Student: The target is an EthD family reductase from Actinomycetes: MYDIFVLYQRPEDQEDFDKHYRTVHAPLVEAMPLVREFTWGPVAGAGDGTPYLVARMTYATQDDAERSLSSPEGQAAVADLGSFAGAGVLILNSVRTSTWQR

The starting nanobody, numbered sequentially along its chain, is: QVQLQESGGGLVQAGGSLRLSCAASGHTFFLLTIGWFRQAPGKEREFVGAIELGSDSTSYADSVKDRFTISRDNAKNTVYLEMNNLKPEDTAVYYCAASQRMGFDTSRERLYDYWGQGTQVTVSS

Modelled complex:
């Protein structure tokens, strides 16, 4: 499994951020091909450098992630970041190891 | 684990043009910020320009703003630095650099975690 994490810095207007994310951004991500799982939620804590919201997209492979993001739907989702994520975004890619589940 | 390779450097007469290429691999290209920096002999490395590939936002140092243009080819995972009206003071090693951060000050070297090995540009009088 190949995960893309998106870590959003705290916006100046959290209510506007939340509304846009839920009503515009999340639907754009949900339209992307090859995504196996998409989850997002608020980050606990308030320390310096603590992200505001974290999202995770899961793919079967890195190749699938690259194809998904280069698609028209992927390009539309990435372009939308400029509409609401002006405080900054960090993007992480990870090959996930799974050892145990309940 | 972004890997970057610059190419396209060389010797050119003042007033001439060159196009540098920065090929990126090992990460999702569309999510990168690509910056161009240069270092002349005996000087500190300085910002030239950058592109946030997700937003298509570009920025340039004042000294090059009217002469240099950054463009991209998504199919080749490549960013270009098109340099026009070159001057002897543009002589330097040119580096491309990559960041997984968007929405930050692209002129800061500390933003960039991945660097190419550089390509020499020499502008003769």
């Amino acid at each position: 499994m190949y995960d893309i994490f998106v870590l959003y810095q705290r916006p100046e207007d959290q209510e506007d951020f939340d509304k846009h994310y839920r009503t515009v951004h999340a639907p754009l991500v949900e339209a992307m091909p090859l995504v196996r799982e998409f989850t997002w939620g608020p980050v606990a804590g308030a320390g310096d450098g603590t992200p505001y919201l974290v999202a995770r997209m899961t793919y079967a492979t890195q190749d699938d992630a690259e194809r998904s993001l280069s698609s028209p739907e992927g390009q539309a989702a990435v372009a939308d970041l400029g509409s609401f994520a002006g405080a900054g975004v960090l993007i992480l890619n990870s090959v996930r190891t799974s050892t145990w589940q309940r | 684990q972004v890997q970057l390779q610059e190419s396209g450097g060389g010797l050119v007469q003042a007033g001439g043009s060159l196009r540098l290429s920065c090929a990126a691999s090992g990460h999702t290209f569309f999510l990168l910020t690509i910056g161009w920096f240069r270092q002349a002999p005996g000087k500190e490395r300085e910002f030239v320009g950058a592109i946030e590939l997700g937003s298509d936002s570009t920025s340039y140092a004042d000294s090059v703003k009217d002469r240099f243009t950054i463009s991209r080819d998504n199919a080749k995972n490549t960013v270009y630095l098109e340099m026009n009206n070159l001057k002897p003071e543009d002589t330097a090693v040119y580096y491309c650099a990559a960041s997984q951060r968007m929405g930050f000050d692209t002129s800061r070297e500390r933003l960039y975690d991945y660097w190419g090995q550089g390509t020499q540009v020499t502008v003769s009088s």

Tutor: Every structure and outcome here is a computed prediction, with no measurement behind it.

Student: What do G26T and T28L in the binder's CDR1 do?

Tutor: Computed binding holds level, so the starting design remains the baseline. Position 26 only grazes the target either way. Leu28 lies against target Asn93, whereas Thr28 meets Glu66 and Leu69, suggesting an even trade.

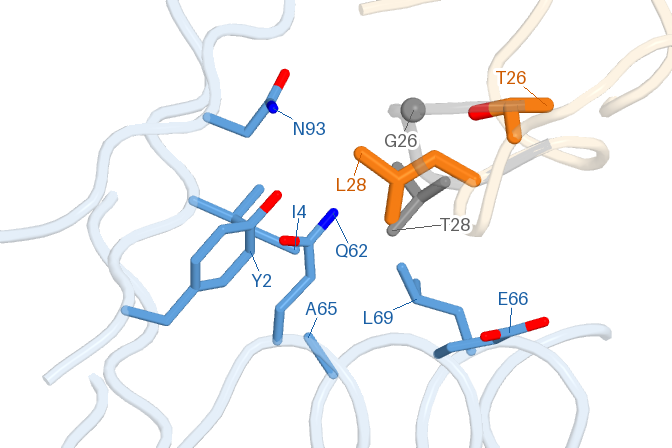
G26T and T28L near target Glu66, Leu69 and Asn93, with old side chains gray, new ones orange and target residues blue. Each close-up shows one of several predicted models, with close polar atoms joined by dashes; only those that persist from model to model count as bonds in the text.

Student: And G54A with S55D, in CDR2?

Tutor: The modelled interface is about as good, and the baseline stays. Ala54, like glycine, merely brushes target Val78, and neither residue at 55 finds a lasting partner.

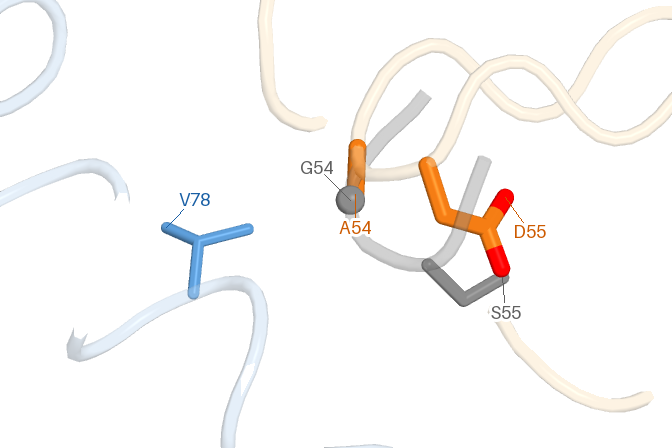
G54A and S55D with target Val78.

Student: What about L31D with Q100S?

Tutor: Computed binding goes down sharply, and the candidate has no reliable placement. In the baseline, Leu31 nestles among target Leu69, Val78 and Ile91. A charge probably suits that greasy patch poorly, though Q100S may contribute.

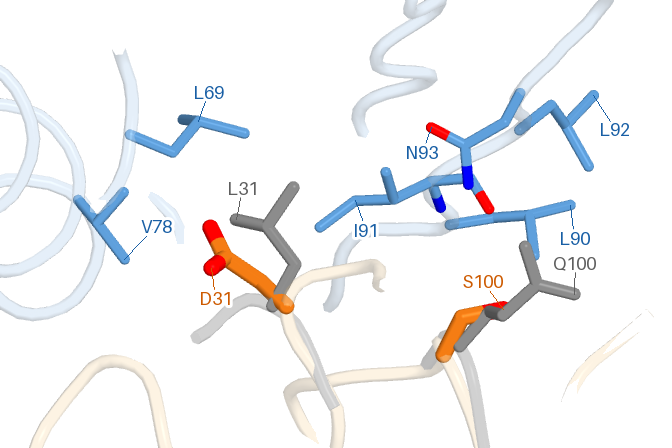
L31D and Q100S laid onto the earlier pose, with target Leu69, Val78 and Ile91.

Student: How do G54D and F104W fare?

Tutor: The modelled interface deteriorates severely, leaving no trustworthy pose. Aspartate may be unwelcome beside target Val78 and Ala79, while tryptophan adds bulk where binder Phe104 meets target Gln9 and Gly88. This candidate cannot separate the effects.

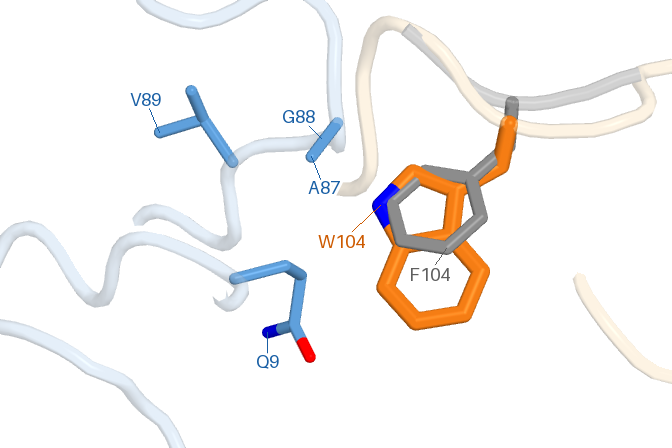
F104W with target Gln9 and Gly88.

Student: R101K and F104L, in CDR3?

Tutor: Computed binding goes down. Lys101 keeps arginine's contact with target Leu90, but Leu104 reaches only target Gly88, losing Gln9. The aromatic ring may cover this loop surface better.

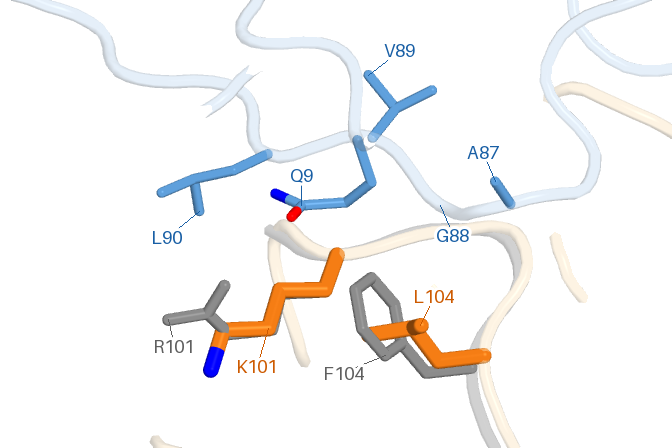
R101K and F104L with target Gln9, Gly88 and Leu90.

Student: What happens with L31I and Q100R?

Tutor: The modelled interface improves greatly, making this the baseline. Arg100 keeps glutamine's backbone-to-backbone hydrogen bond with target Ile91, leans on Leu90 and hydrogen-bonds to Asn93. Ile31 gives up leucine's hydrophobic contacts, but the pose shifts: binder Phe29 settles against target Glu66 and Leu69, and binder His27 bonds to target Gln62. The gain may reflect this rearrangement, and neither mutation can claim it alone.

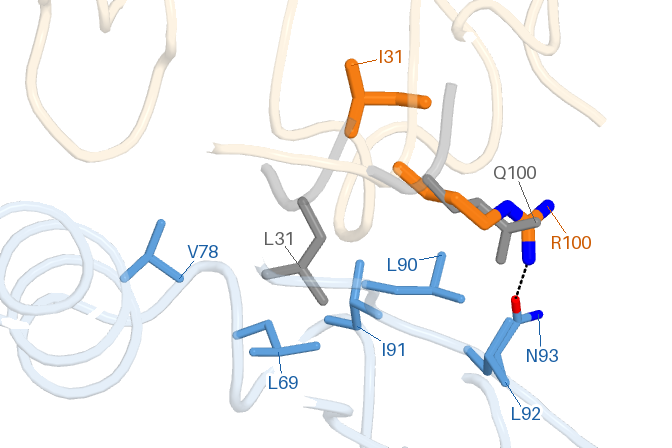
L31I and Q100R with target Leu69, Leu90, Ile91 and Asn93.

Student: And F29Y with F30T?

Tutor: Computed binding goes up, and both join the baseline. Tyr29 retains the ring's contacts with target Tyr2, Glu66 and Leu69 and adds a hydrogen bond to Tyr2. The smaller Thr30 leaves target Ile91 but stays against Asn93, plausibly a better match for that polar residue. Binder His27 replaces Arg100 as Asn93's hydrogen-bond partner.

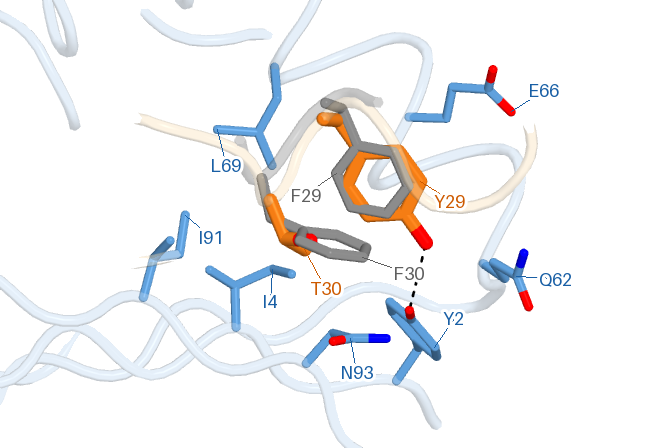
F29Y and F30T with target Tyr2, Glu66, Leu69 and Asn93.

Student: What do R101F and M102L bring?

Tutor: A large drop in computed binding. Phe101 still touches target Leu90, though arginine's charge is gone. Leu102 keeps the backbone bond to target Val89 but rests on that residue instead of Leu81, so methionine's reach may matter.

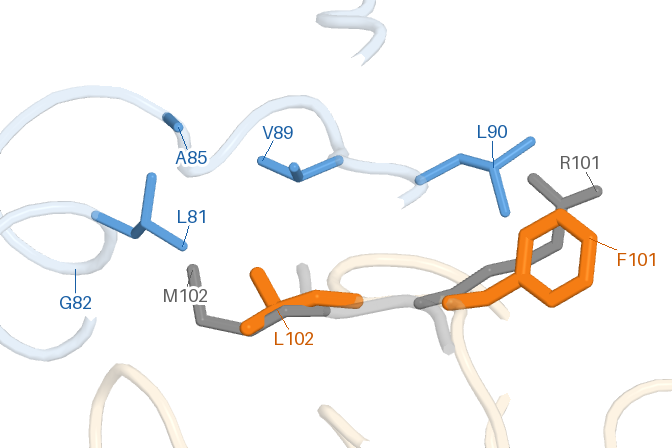
R101F and M102L with target Leu81, Val89 and Leu90.

Student: How about Y29K and T30K?

Tutor: The modelled interface deteriorates badly, with no dependable pose. Two flexible, charged lysines probably cannot reproduce the ring's fit against target Tyr2, Glu66 and Leu69 and threonine's against Asn93.

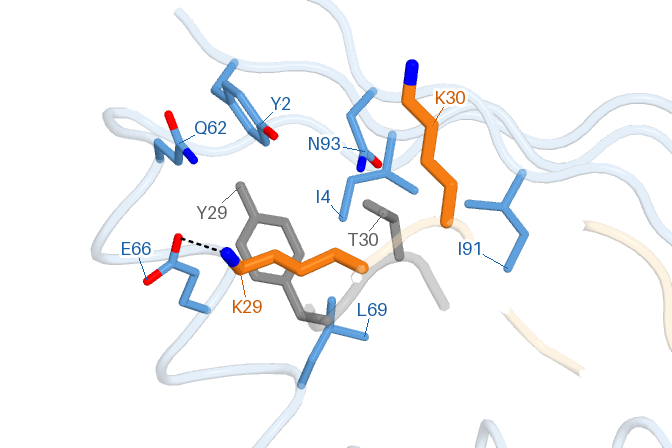
Y29K and T30K with target Tyr2, Glu66, Leu69 and Asn93.

Student: Y29R with F104W?

Tutor: Computed binding falls. Arg29 still lies along target Glu66 and Leu69 but exchanges Tyr2 for Ser70, and binder His27 and Thr30 lose target Asn93. Trp104 keeps phenylalanine's partners, which tentatively points to CDR1 as the cause.

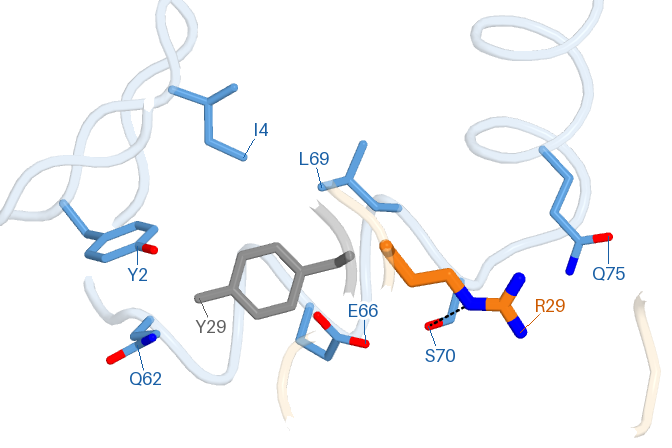
Y29R with target Tyr2, Glu66, Leu69 and Ser70.

Student: What if F104W comes with R100N?

Tutor: The modelled interface deteriorates. Asn100 preserves the backbone pairing with target Ile91 but replaces arginine's packing there with another hydrogen bond, and CDR1 again loses target Asn93. Trp104 touches the same residues as phenylalanine.

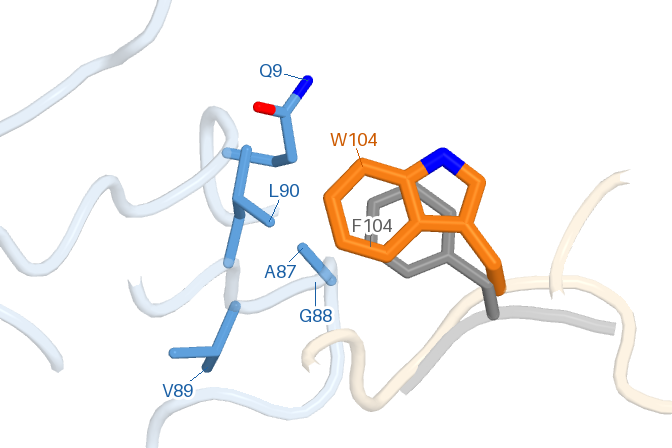
F104W with target Gln9, Gly88 and Val89.

Student: And F104W with R100Y?

Tutor: Computed binding is essentially unchanged, so neither is kept. Tyr100 maintains the backbone bond to target Ile91, and binder Thr30 takes over from His27 in bonding to target Asn93. Trp104 again keeps the same partners, so tryptophan seems tolerable, at least in this pairing.

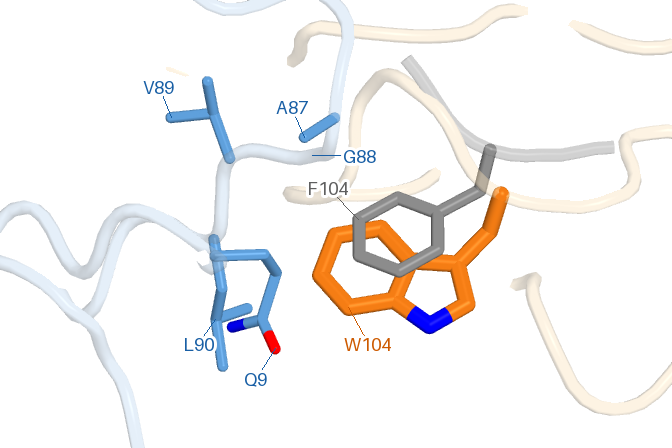
F104W beside target Gln9, Ala87, Gly88 and Val89.

Student: What comes of M102Y and F104L?

Tutor: Computed binding goes down steeply. Tyr102 holds the backbone bond to target Val89 and touches Leu81 and Gly82, but Leu104 loses its hold on target Gln9, Gly88 and Val89. That loss may outweigh the added contacts, or tyrosine may fit poorly itself.

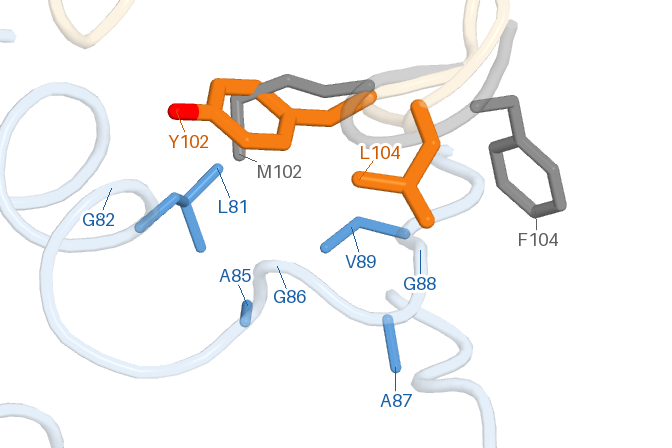
M102Y and F104L with target Leu81, Gly82, Gly88 and Val89.

Student: L32V and F104A?

Tutor: The modelled interface deteriorates greatly. Val32 still meets target Ile91, as leucine does, while Ala104 makes no stable contact. Removing the ring is the likelier cause, though it is not isolated.

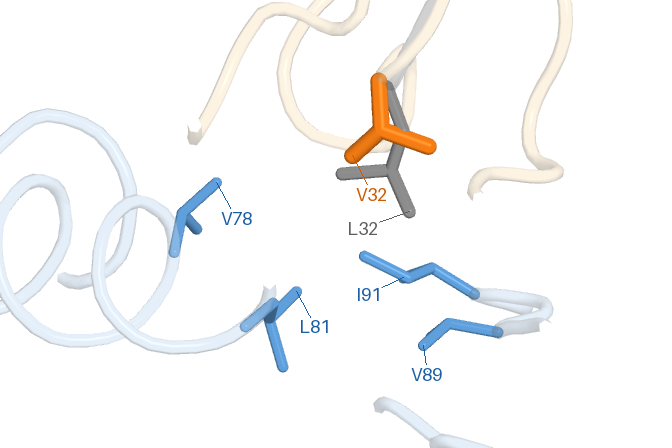
L32V with target Val78, Leu81, Val89 and Ile91.

Student: How does T30S with R101V do?

Tutor: Computed binding drops a long way, and the contacts do not readily explain it. Ser30 touches target Ile91 and bonds to Asn93, which binder His27 releases, and Val101 still meets target Leu90.

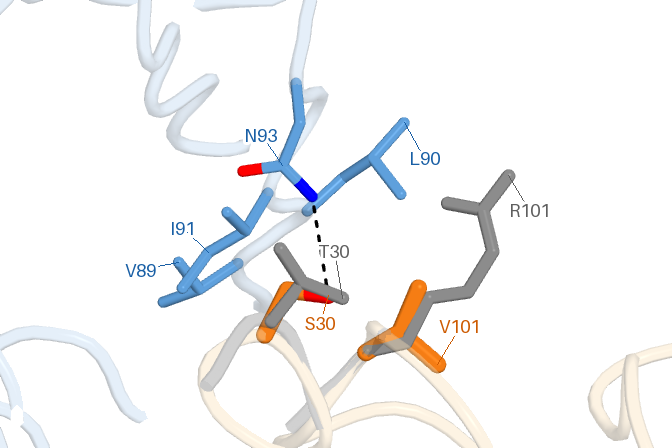
T30S and R101V with target Leu90, Ile91 and Asn93.

Student: And G54P with R100Y?

Tutor: The modelled interface improves, and this candidate becomes the baseline. Where glycine only skims the target helix, Pro54 sits against its Val78, Ala79 and Leu81. Tyr100 keeps the backbone bond to target Ile91. CDR1 adjusts too: His27 bonds to target Glu66 instead of Asn93, and Tyr29 loses its bond to target Tyr2 while reaching Ser70. Proline's nonpolar ring on a nonpolar patch is a plausible reason for the gain, but neither mutation appears alone.

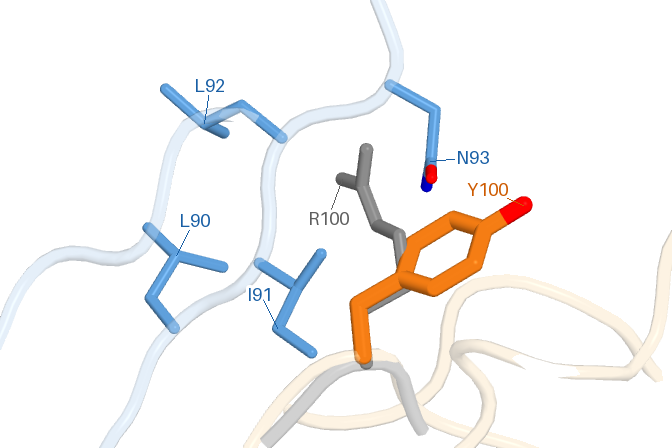
R100Y with target Leu90, Ile91 and Asn93.

Student: Which design is best overall?

Tutor: This baseline, carrying F29Y, F30T, L31I, G54P and Q100Y. Its interface is confidently modelled, and its computed binding is far above the starting design's: QVQLQESGGGLVQAGGSLRLSCAASGHTYTILTIGWFRQAPGKEREFVGAIELPSDSTSYADSVKDRFTISRDNAKNTVYLEMNNLKPEDTAVYYCAASYRMGFDTSRERLYDYWGQGTQVTVSS

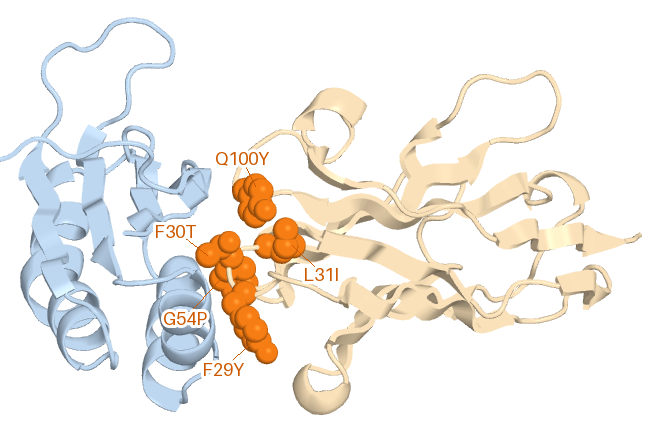
The final complex, with the target pale blue, the binder pale orange and side chains that differ from the start as orange spheres.

Student: So what does this target want from a binder?

Tutor: The predictions favor a CDR3 that pairs with the target's strand, backbone to backbone, from binder position 100 to Ile91 and from 102 to Val89. Arginine or tyrosine serves at 100. They also favor Arg101 over target Leu90, flexible Met102 against target Leu81, Ala85 and Val89, and an aromatic ring at 104 beside target Gln9 and Gly88.

Around that core, they favor His27 near target Gln62 and Glu66, an aromatic residue at 29 on target Leu69, and small, polar Thr30 at target Asn93. Nonpolar Leu32 and Pro54 cover the target's hydrophobic surface around Leu81.

They argue against aspartate at binder positions 31 or 54, positive charges at 29 and 30, leucine or alanine at 104, and the replacements seen for Arg101 and Met102. Because the mutations come in pairs, each of these preferences remains an inference.